Designing a minibinder for cysteine dioxygenase

How does a small protein grip a surface made mostly of strands and loops? This site on a bacterial cysteine dioxygenase mixes nonpolar side chains with polar and acidic ones. A binder has to cover the greasy parts while leaving partners for any polar groups it buries.

Target sequence: MPTDCPGLADLIARLDRSVEAGDAAAITKAVKADLEEVLGTGALKLPAQFTVARPEAYARRLLYRDPAGRYSAIVMTWGPGQGTAVHDHGGLWCVEGVVDGEIAVTQYLVEPEADGYFCVTPIGALLAGTGSAGCLIPPTDHHVLANARPARASVTLHVYGGDLDDCTVFLPATPDGRYAATMKSLSFNV

Starting binder, 63 residues: MIIANPSGNKLEVEYDKFIKTKKDLDEFKAEFAAEFPDYAEQFEIVGLPPLNPNATVLFFQRK

Computed backbone of the complex, before any changes:
């Protein structure tokens, strides 16, 4: 846990209240409002160790883990050209906000087919800027994130309803445009 | 039933059916365009929020 991170204590206090709001829909609505306020005002000042980009892939760094196991907060840093495949969030609710920069977000429907492949349909896309946040709850929690800044990193904050240790990734697999699922282990970067 | 709530460059749409498949999404788009043709021309879907047990809410943004 970082020893000097202005705004972190206030964020934790907000999240501690919001994760008690009720079901996943109530929790994610409250957490979204927390992120919009904290990130929109610039109150959270992350140390550089959380925001430095990795040249080979995006960075994933643990900011805070609730001792009661109700949620975790993770900082992700996206260098130029970095993004994800279509993925889920391991069965957890999540709320994701932009700390600094601009992220292209595309949401998908994912439907299993009888032969084990998946039909993957885009629902919509948006450019998410600093201070904005969005919610995802299974089973409609499939998306792609990509840094929309061509020459600068973007930084996001992700709150999950537990420890997100793995997720399912969907990759193009067939000539007719269907996808295959594979499990991806998620670890933290230095 | 579709309820459209405009606010500037954003439109929040309430829909009384779940959207889980491409067929559901296509059906919603057809119903929405039939009932709100001006909105369908001016706005595009940007997201499908978390499932609500009583309704689906879709987010749109002005094109």
């Amino acid at each position: 846990m970082p020893t000097d991170c202005p705004g972190l204590a206030d964020l934790i206090a907000r999240l501690d209240r919001s994760v008690e709001a009720g079901d996943a829909a109530a929790i994610t609505k409250a957490v979204k409002a927390d992120l919009e306020e904290v990130l929109g005002t610039g109150a959270l000042k992350l140390p550089a160790q959380f925001t430095v980009a990795r040249p080979e892939a995006y960075a994933r760094r643990l900011l805070y883990r609730d001792p009661a196991g109700r949620y975790s907060a993770i900082v992700m840093t996206w260098g130029p050209g970095q993004g994800t495949a279509v993925h889920d969030h391991g069965g957890l609710w999540c709320v994701e906000g932009v700390v600094d920069g601009e992220i292209a977000v595309t949401q998908y429907l994912v439907e299993p087919e009888a032969d084990g492949y998946f039909c993957v349909t885009p629902i919509g896309a948006l450019l998410a800027g600093t201070g904005s946040a969005g919610c995802l709850i299974p089973p409609t929690d499939h998306h792609v994130l990509a840094n929309a800044r061509p020459a600068r990193a973007s930084v996001t904050l992700h709150v999950y309803g537990g420890d997100l240790d793995d997720c399912t990734v969907f990759l193009p697999a067939t000539p007719d445009g269907r996808y295959a699922a594979t499990m991806k282990s998620l670890s933290f970067n230095v | 039933m579709i309820i459209a709530n405009p606010s500037g460059n954003k439109l929040e749409v309430e829909y009384d059916k779940f959207i889980k498949t491409k067929k559901d999404l296509d059906e919603f788009k057809a119903e929405f365009a039939a009932e709100f043709p001006d909105y369908a021309e001016q706005f595009e879907i940007v997201g499908l929020p978390p499932l609500n047990p009583n309704a689906t809410v879709l987010f749109f943004q002005r094109k």

All structures and binding changes here are computed, and none has been checked by measurement. Every substitution is in the binder, and each mutant is made from and compared with the best design so far, called the incumbent.

1. What does Glu44 to Lys do to binding? Prediction: it strengthens binding. Neither residue makes steady contact with the target from this spot in the binder's third strand, so contacts do not explain the gain. Reversing the charge may suit a target with many acidic residues, but that is an inference. Lys44 is carried forward.

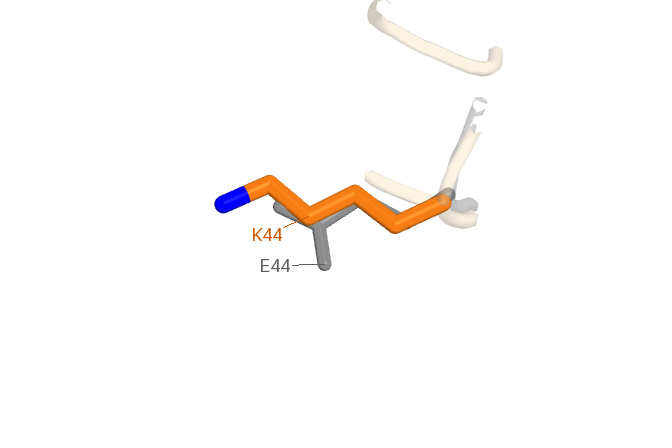
Glu44 to Lys, with no target residue near enough to draw; close-ups show the old side chain in gray, the new in orange and target residues in blue. Dashes in these pictures mark polar contacts in a single prediction; the text follows the consensus of the predictions, so the two can differ.

2. Is Val46 to Tyr worth making? Prediction: probably not, as binding falls sharply. Val46, also in the third strand, rests against the target's Ala125 and Leu126. With tyrosine, the complex cannot be modelled reliably. A large ring may be too much for a space that suits a compact side chain. Val46 stays.

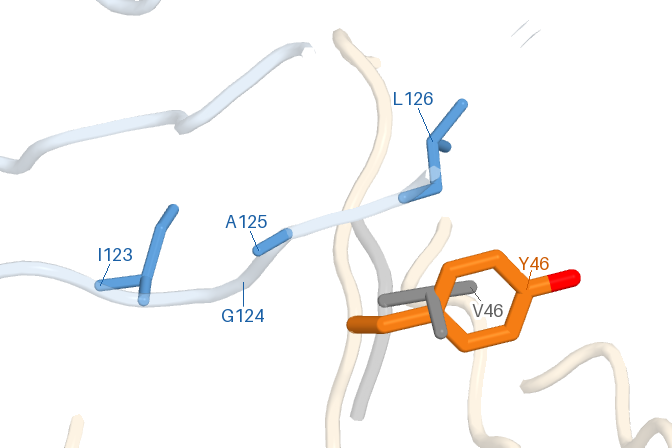
Val46 to Tyr, beside target residues Ile123, Gly124, Ala125 and Leu126.

3. In what direction, if any, would Lys20 to Phe move binding? Prediction: steeply downward. Lys20 sits in a binder loop and only grazes the target's Leu109 and Glu111, yet the mutant has no dependable bound arrangement. Such light contacts hardly explain the loss, though a flexible positive side chain may be a better neighbor for Glu111 than an aromatic ring. Lys20 is kept.

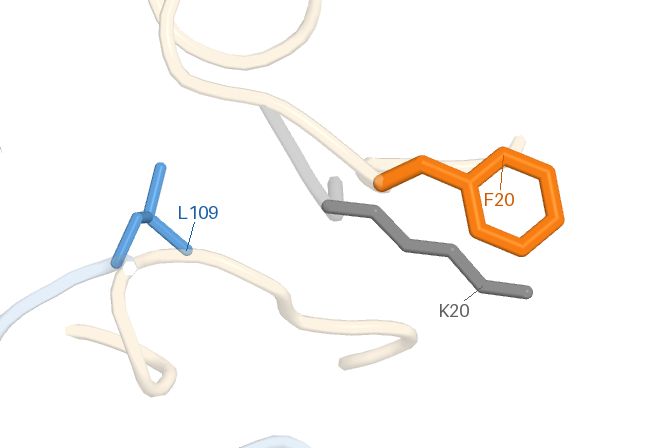
Lys20 to Phe, overlaid on the incumbent's pose, with the target's Leu109.

4. Does the Val46 to Arg mutant lose affinity? Prediction: yes, a great deal. Valine's nonpolar contact with the target's Ala125 and Leu126 gives way to a complex too uncertain to interpret. Arginine is charged and tyrosine is not, but both are much larger than valine, which suggests size as the shared problem. The incumbent stands.

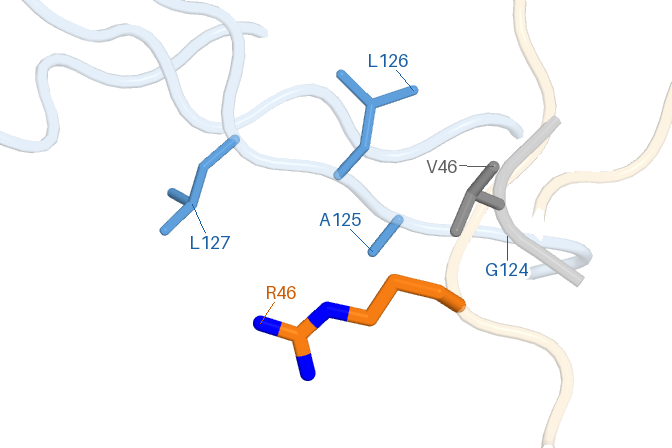
Val46 to Arg, near target residues Gly124, Ala125, Leu126 and Leu127.

5. What does Gly47 to Met do to binding? Prediction: it makes binding stronger. With no side chain, this third-strand glycine merely brushes the target's Gln107. Methionine reaches the target's Leu126, and its flexible nonpolar chain plausibly covers surface that glycine leaves open. Met47 joins Lys44 in the incumbent.

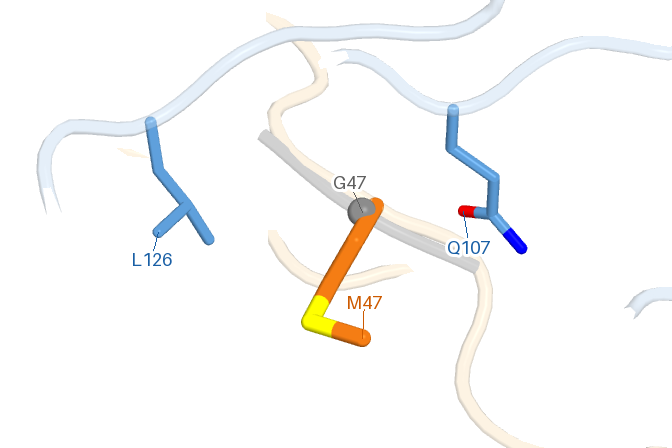
Gly47 to Met, with the target's Gln107 and Leu126.

6. Would Pro50 to Ala be worthwhile? Prediction: probably not, since binding drops. Farther along the same strand, the proline ring lies against the target's Cys135 and Ile137, whereas alanine just skims Ile137. The binder's Phe18 gains contact with the target's Pro139, but this apparently does not repay the loss of the ring's surface or rigidity. Pro50 remains.

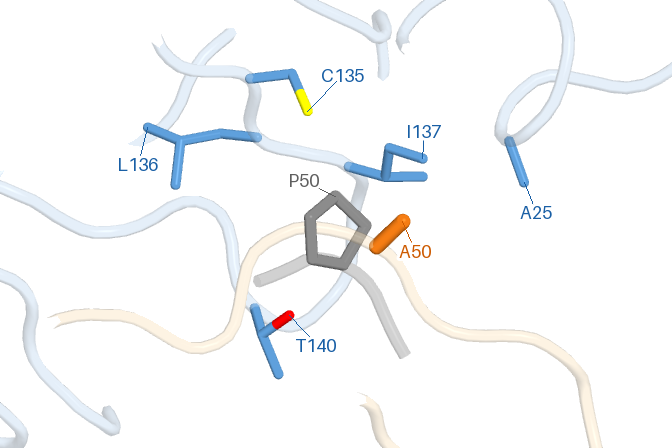
Pro50 to Ala, among target residues Ala25, Cys135, Leu136, Ile137 and Thr140.

7. Which way, if at all, would Val46 to Leu shift binding? Prediction: downward. Both residues form a backbone-to-backbone hydrogen bond with the target's Ala125 and touch its Leu126, but leucine loses valine's close packing against Ala125. Even a modest nonpolar enlargement seems to spoil the fit, in line with tyrosine and arginine. Val46 is retained.

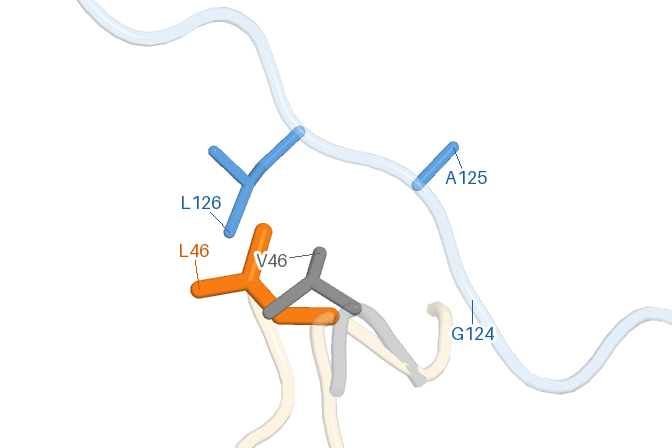
Val46 to Leu, beside the target's Gly124, Ala125 and Leu126.

8. Does the Lys22 to His mutant give up affinity? Prediction: yes, the loss is large. Lys22, in the binder's first helix, hydrogen-bonds through its backbone to the target's Glu111 and leans on Thr121. Histidine has the same backbone, yet no trustworthy complex emerges. Lysine's reach, or its positive charge near the glutamate, may therefore matter. Lys22 stays.

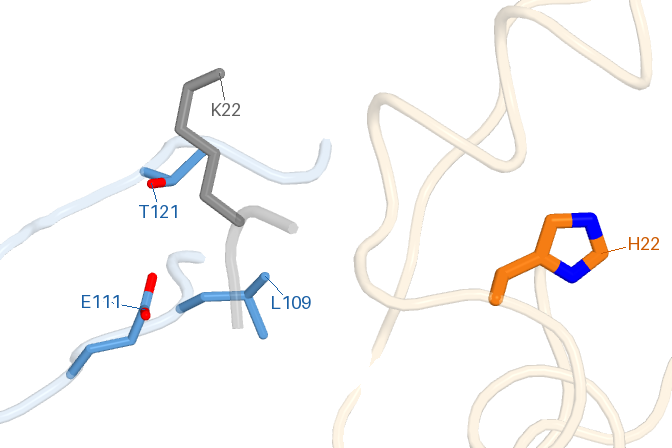
Lys22 to His, overlaid on the incumbent's pose, with target residues Leu109, Glu111 and Thr121.

9. What do Ile45 to Leu and Pro49 to Ile together do to binding? Prediction: they strengthen it greatly. Leu45 keeps isoleucine's contact with the target's Ile123. Pro49 has no lasting contact, but Ile49 settles against the target's Cys135 and Ile137. The binder's Pro50 leaves those residues for the target's Thr140, while the target's Pro139 trades the binder's Leu51 for Phe18. Isoleucine suits both a strand and a nonpolar patch, but neither substitution is tested alone, so the credit belongs to the pair. Both are carried forward.

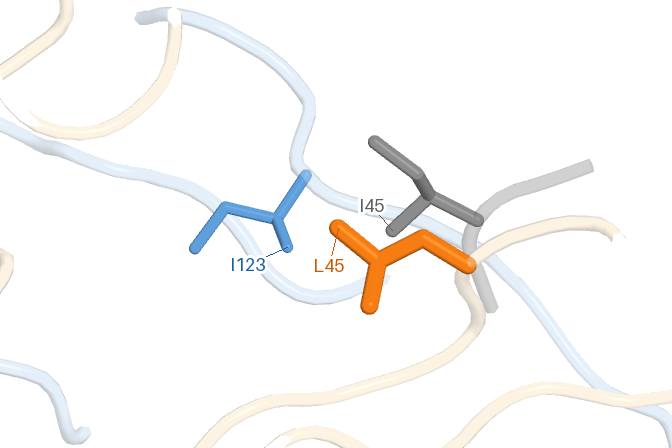
Ile45 to Leu, with the target's Ile123.

10. Is it worth combining Met47 to Lys with Gln61 to Ile? Prediction: probably not, because binding declines. In the incumbent, Met47 now nestles against the target's Cys135 and Leu136. Lysine exchanges that packing for a hydrogen bond to the Cys135 backbone. In the binder's fourth strand, Gln61 faintly touches the target's Leu126, and isoleucine holds no steady contact. Losing nonpolar cover at position 47 is a plausible cause, but the two effects cannot be separated. Neither substitution is kept.

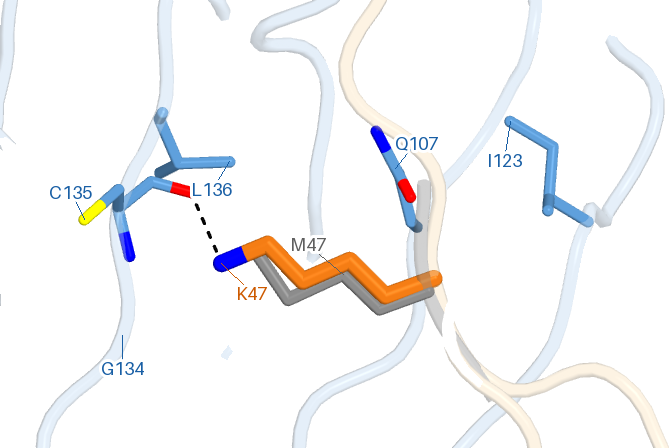
Met47 to Lys, among target residues Gln107, Ile123, Gly134, Cys135 and Leu136.

11. In what direction, if any, would Leu48 to Thr move binding? Prediction: down. Leu48, in the third strand, makes a hydrogen bond from its backbone to the target's Gln107 and presses against Ile123. The shorter, more polar threonine keeps the bond but loses the packing. The binder's Leu25 picks up Ile123, and its Pro50 shifts from the target's Thr140 to Ile137, apparently without making up the difference. Leu48 remains.

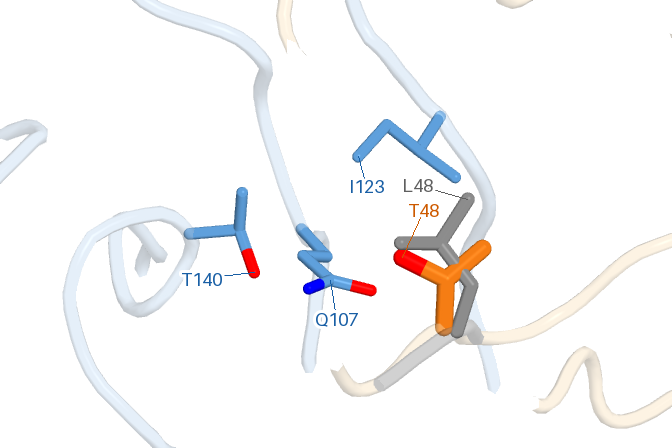
Leu48 to Thr, with the target's Gln107, Ile123 and Thr140.

12. Does the Phe18 to His mutant lose affinity? Prediction: no, affinity is about the same. Either ring lies against the target's Pro139 from this binder loop, so the added polarity seems tolerable. Elsewhere, the binder's Leu25 meets the target's Ile123, Leu48 meets Thr140, and Pro50 moves from Thr140 to Ile137. With no clear gain, the incumbent keeps Phe18.

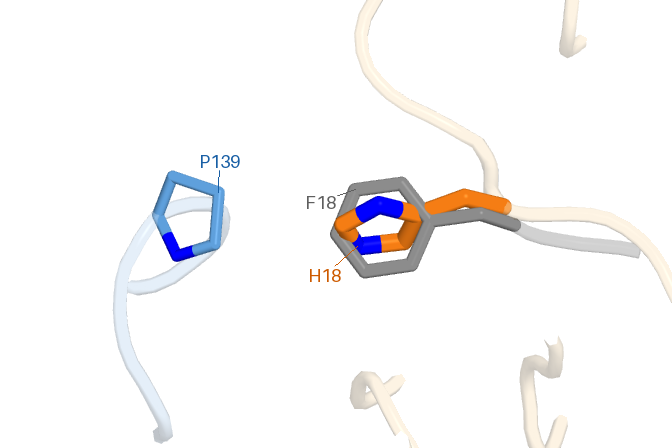
Phe18 to His, beside the target's Pro139.

13. What does Leu48 to Val do to binding? Prediction: it weakens binding severely. Valine preserves both the backbone hydrogen bond to the target's Gln107 and the contact with Ile123. The binder even adds contacts, from Leu25 to Ile123 and from Met47 to Gln107, so contacts do not explain the fall. Valine and threonine are both shorter than leucine and branch next to the backbone, which hints that shape matters here. Leu48 stays.

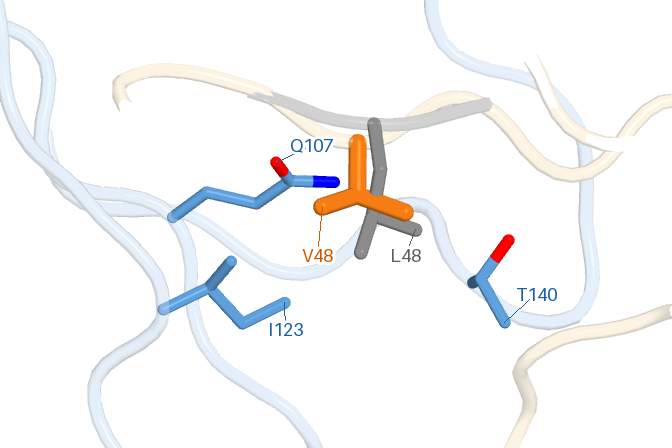
Leu48 to Val, with target residues Gln107, Ile123 and Thr140.

14. Is Phe18 to Leu worth a try? Prediction: probably yes, as binding improves. Leucine gives up the ring's contact with the target's Pro139 and finds no steady replacement. The binder's Leu48 gains the target's Thr140, while Pro50 moves from Thr140 to Ile137. The histidine mutant shows these same shifts without improving, so they are not enough to explain the gain. Leu18 enters the incumbent.

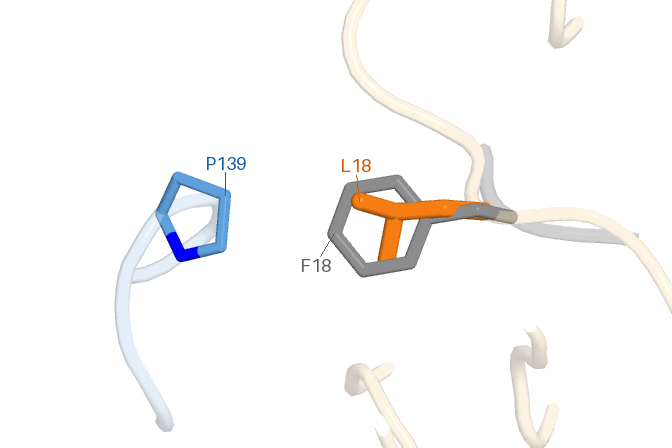
Phe18 to Leu, with the target's Pro139.

15. Which way, if any, would Lys22 to Leu push binding? Prediction: far downward. Lysine sits against the target's Thr121 with its backbone bonded to Glu111, but the leucine mutant cannot be placed on the target with any certainty. Like histidine, leucine is shorter and lacks a dependable positive charge, and nonpolar bulk seems no substitute. Lys22 is retained.

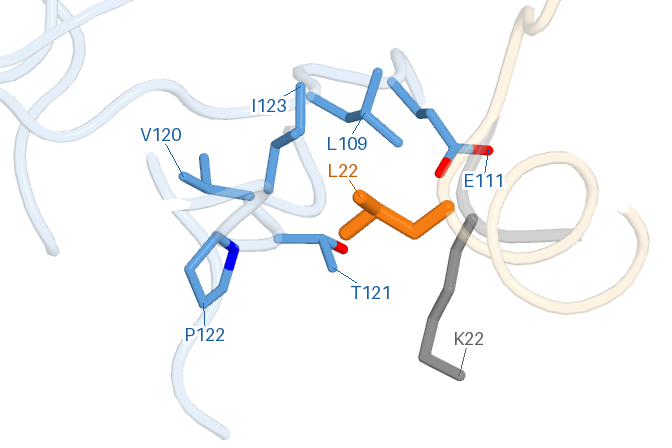
Lys22 to Leu, overlaid on the incumbent's pose, near target residues including Leu109, Glu111, Thr121 and Ile123.

16. Does the Leu45 to Lys mutant lose affinity? Prediction: yes, affinity falls. Leucine packs against the target's Ile123, whereas lysine hydrogen-bonds to that residue's backbone. The binder also loses packing from Lys22 to the target's Thr121 and from Val46 to Ala125. A polar bond appears to be poor payment for this nonpolar fit. Leu45 stays.

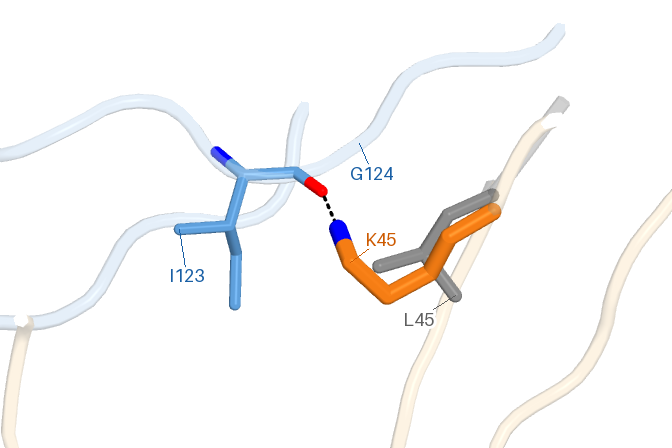
Leu45 to Lys, beside the target's Ile123 and Gly124.

17. What do Lys22 to Met and Pro50 to Ser do to binding? Prediction: together they weaken it greatly. The incumbent uses Lys22 to engage the target's Glu111 and Thr121, and Pro50 to cover Ile137. The mutant yields no credible complex. Methionine removes a charge and serine removes a rigid ring. Earlier substitutions at each position also fare poorly, so either or both could be responsible. Neither is adopted.

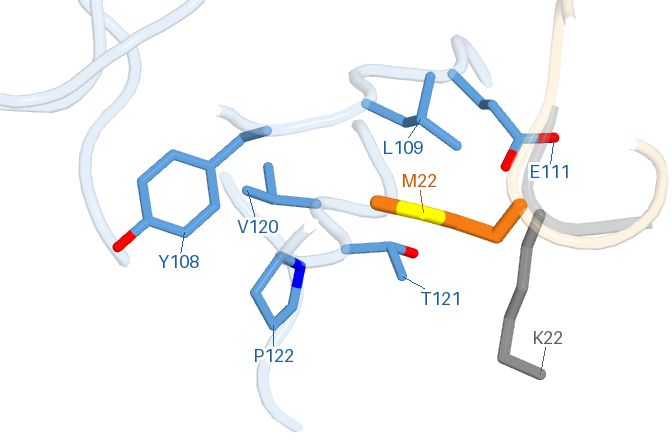
Lys22 to Met, overlaid on the incumbent's pose, near target residues including Leu109, Glu111 and Thr121.

18. Would Leu48 to Asp be worth making? Prediction: probably not, for binding drops steeply. Leu48 now touches the target's Ile123 and Thr140 while its backbone bonds to Gln107. With aspartate, the bound arrangement is too doubtful to read. Like threonine and valine, it lacks leucine's nonpolar reach, and it would also bring a charge into a partly greasy space. The incumbent stands.

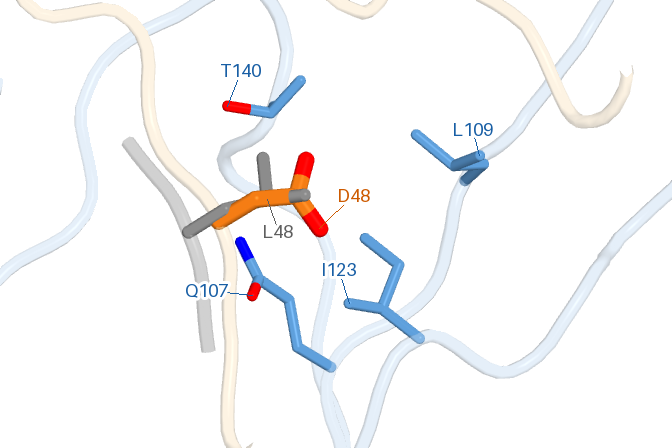
Leu48 to Asp, overlaid on the incumbent's pose, with target residues Gln107, Leu109, Ile123 and Thr140.

The best design overall is mutant 14, which carries Phe18 to Leu, Glu44 to Lys, Ile45 to Leu, Gly47 to Met and Pro49 to Ile. It is predicted to bind far better than the starting design, and its interface is modelled with confidence.

Final binder: MIIANPSGNKLEVEYDKLIKTKKDLDEFKAEFAAEFPDYAEQFKLVMLIPLNPNATVLFFQRK

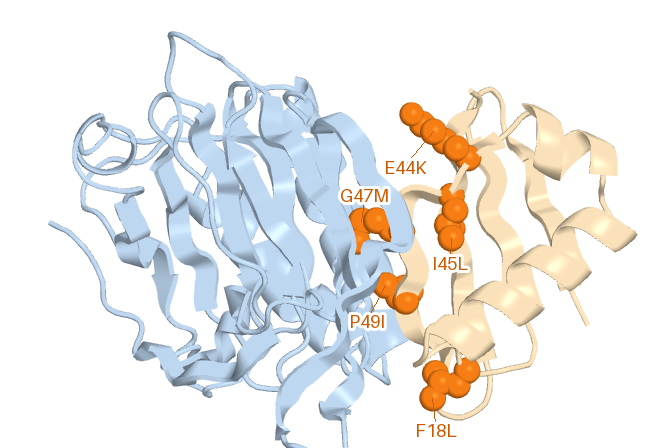
The whole final complex, with the target in pale blue, the binder in pale orange and the side chains that differ from the start as orange spheres.

So what does this target want? The predictions favor a run of well-fitted nonpolar side chains along the binder's third strand. Leu45 meets the target's Ile123, compact Val46 meets Ala125 and Leu126, and flexible Met47 reaches Leu126 and Leu136. Leu48 lies against the target's Ile123 and Thr140, with its backbone bonded to Gln107. Ile49, favored as a pair with Leu45, covers the target's Cys135 and Ile137, and Pro50 also rests on Ile137.

Beside that strand, the predictions favor keeping the binder's long, positive Lys22 at the target's Glu111 and Thr121, and Lys20, which ends up against Pro139. The binder's Thr21 and Leu25 complete this patch, the first on the target's Glu111 and the second on Leu109 and Ile123. Leu18 and Lys44 are favored too, although neither holds a steady contact.

The predictions argue against larger side chains at binder position 46, shorter or charged ones at 48, a ring at 20, and replacing Lys22 or Pro50. They also discourage trading nonpolar packing for a lysine hydrogen bond at 45 and, less certainly, at 47.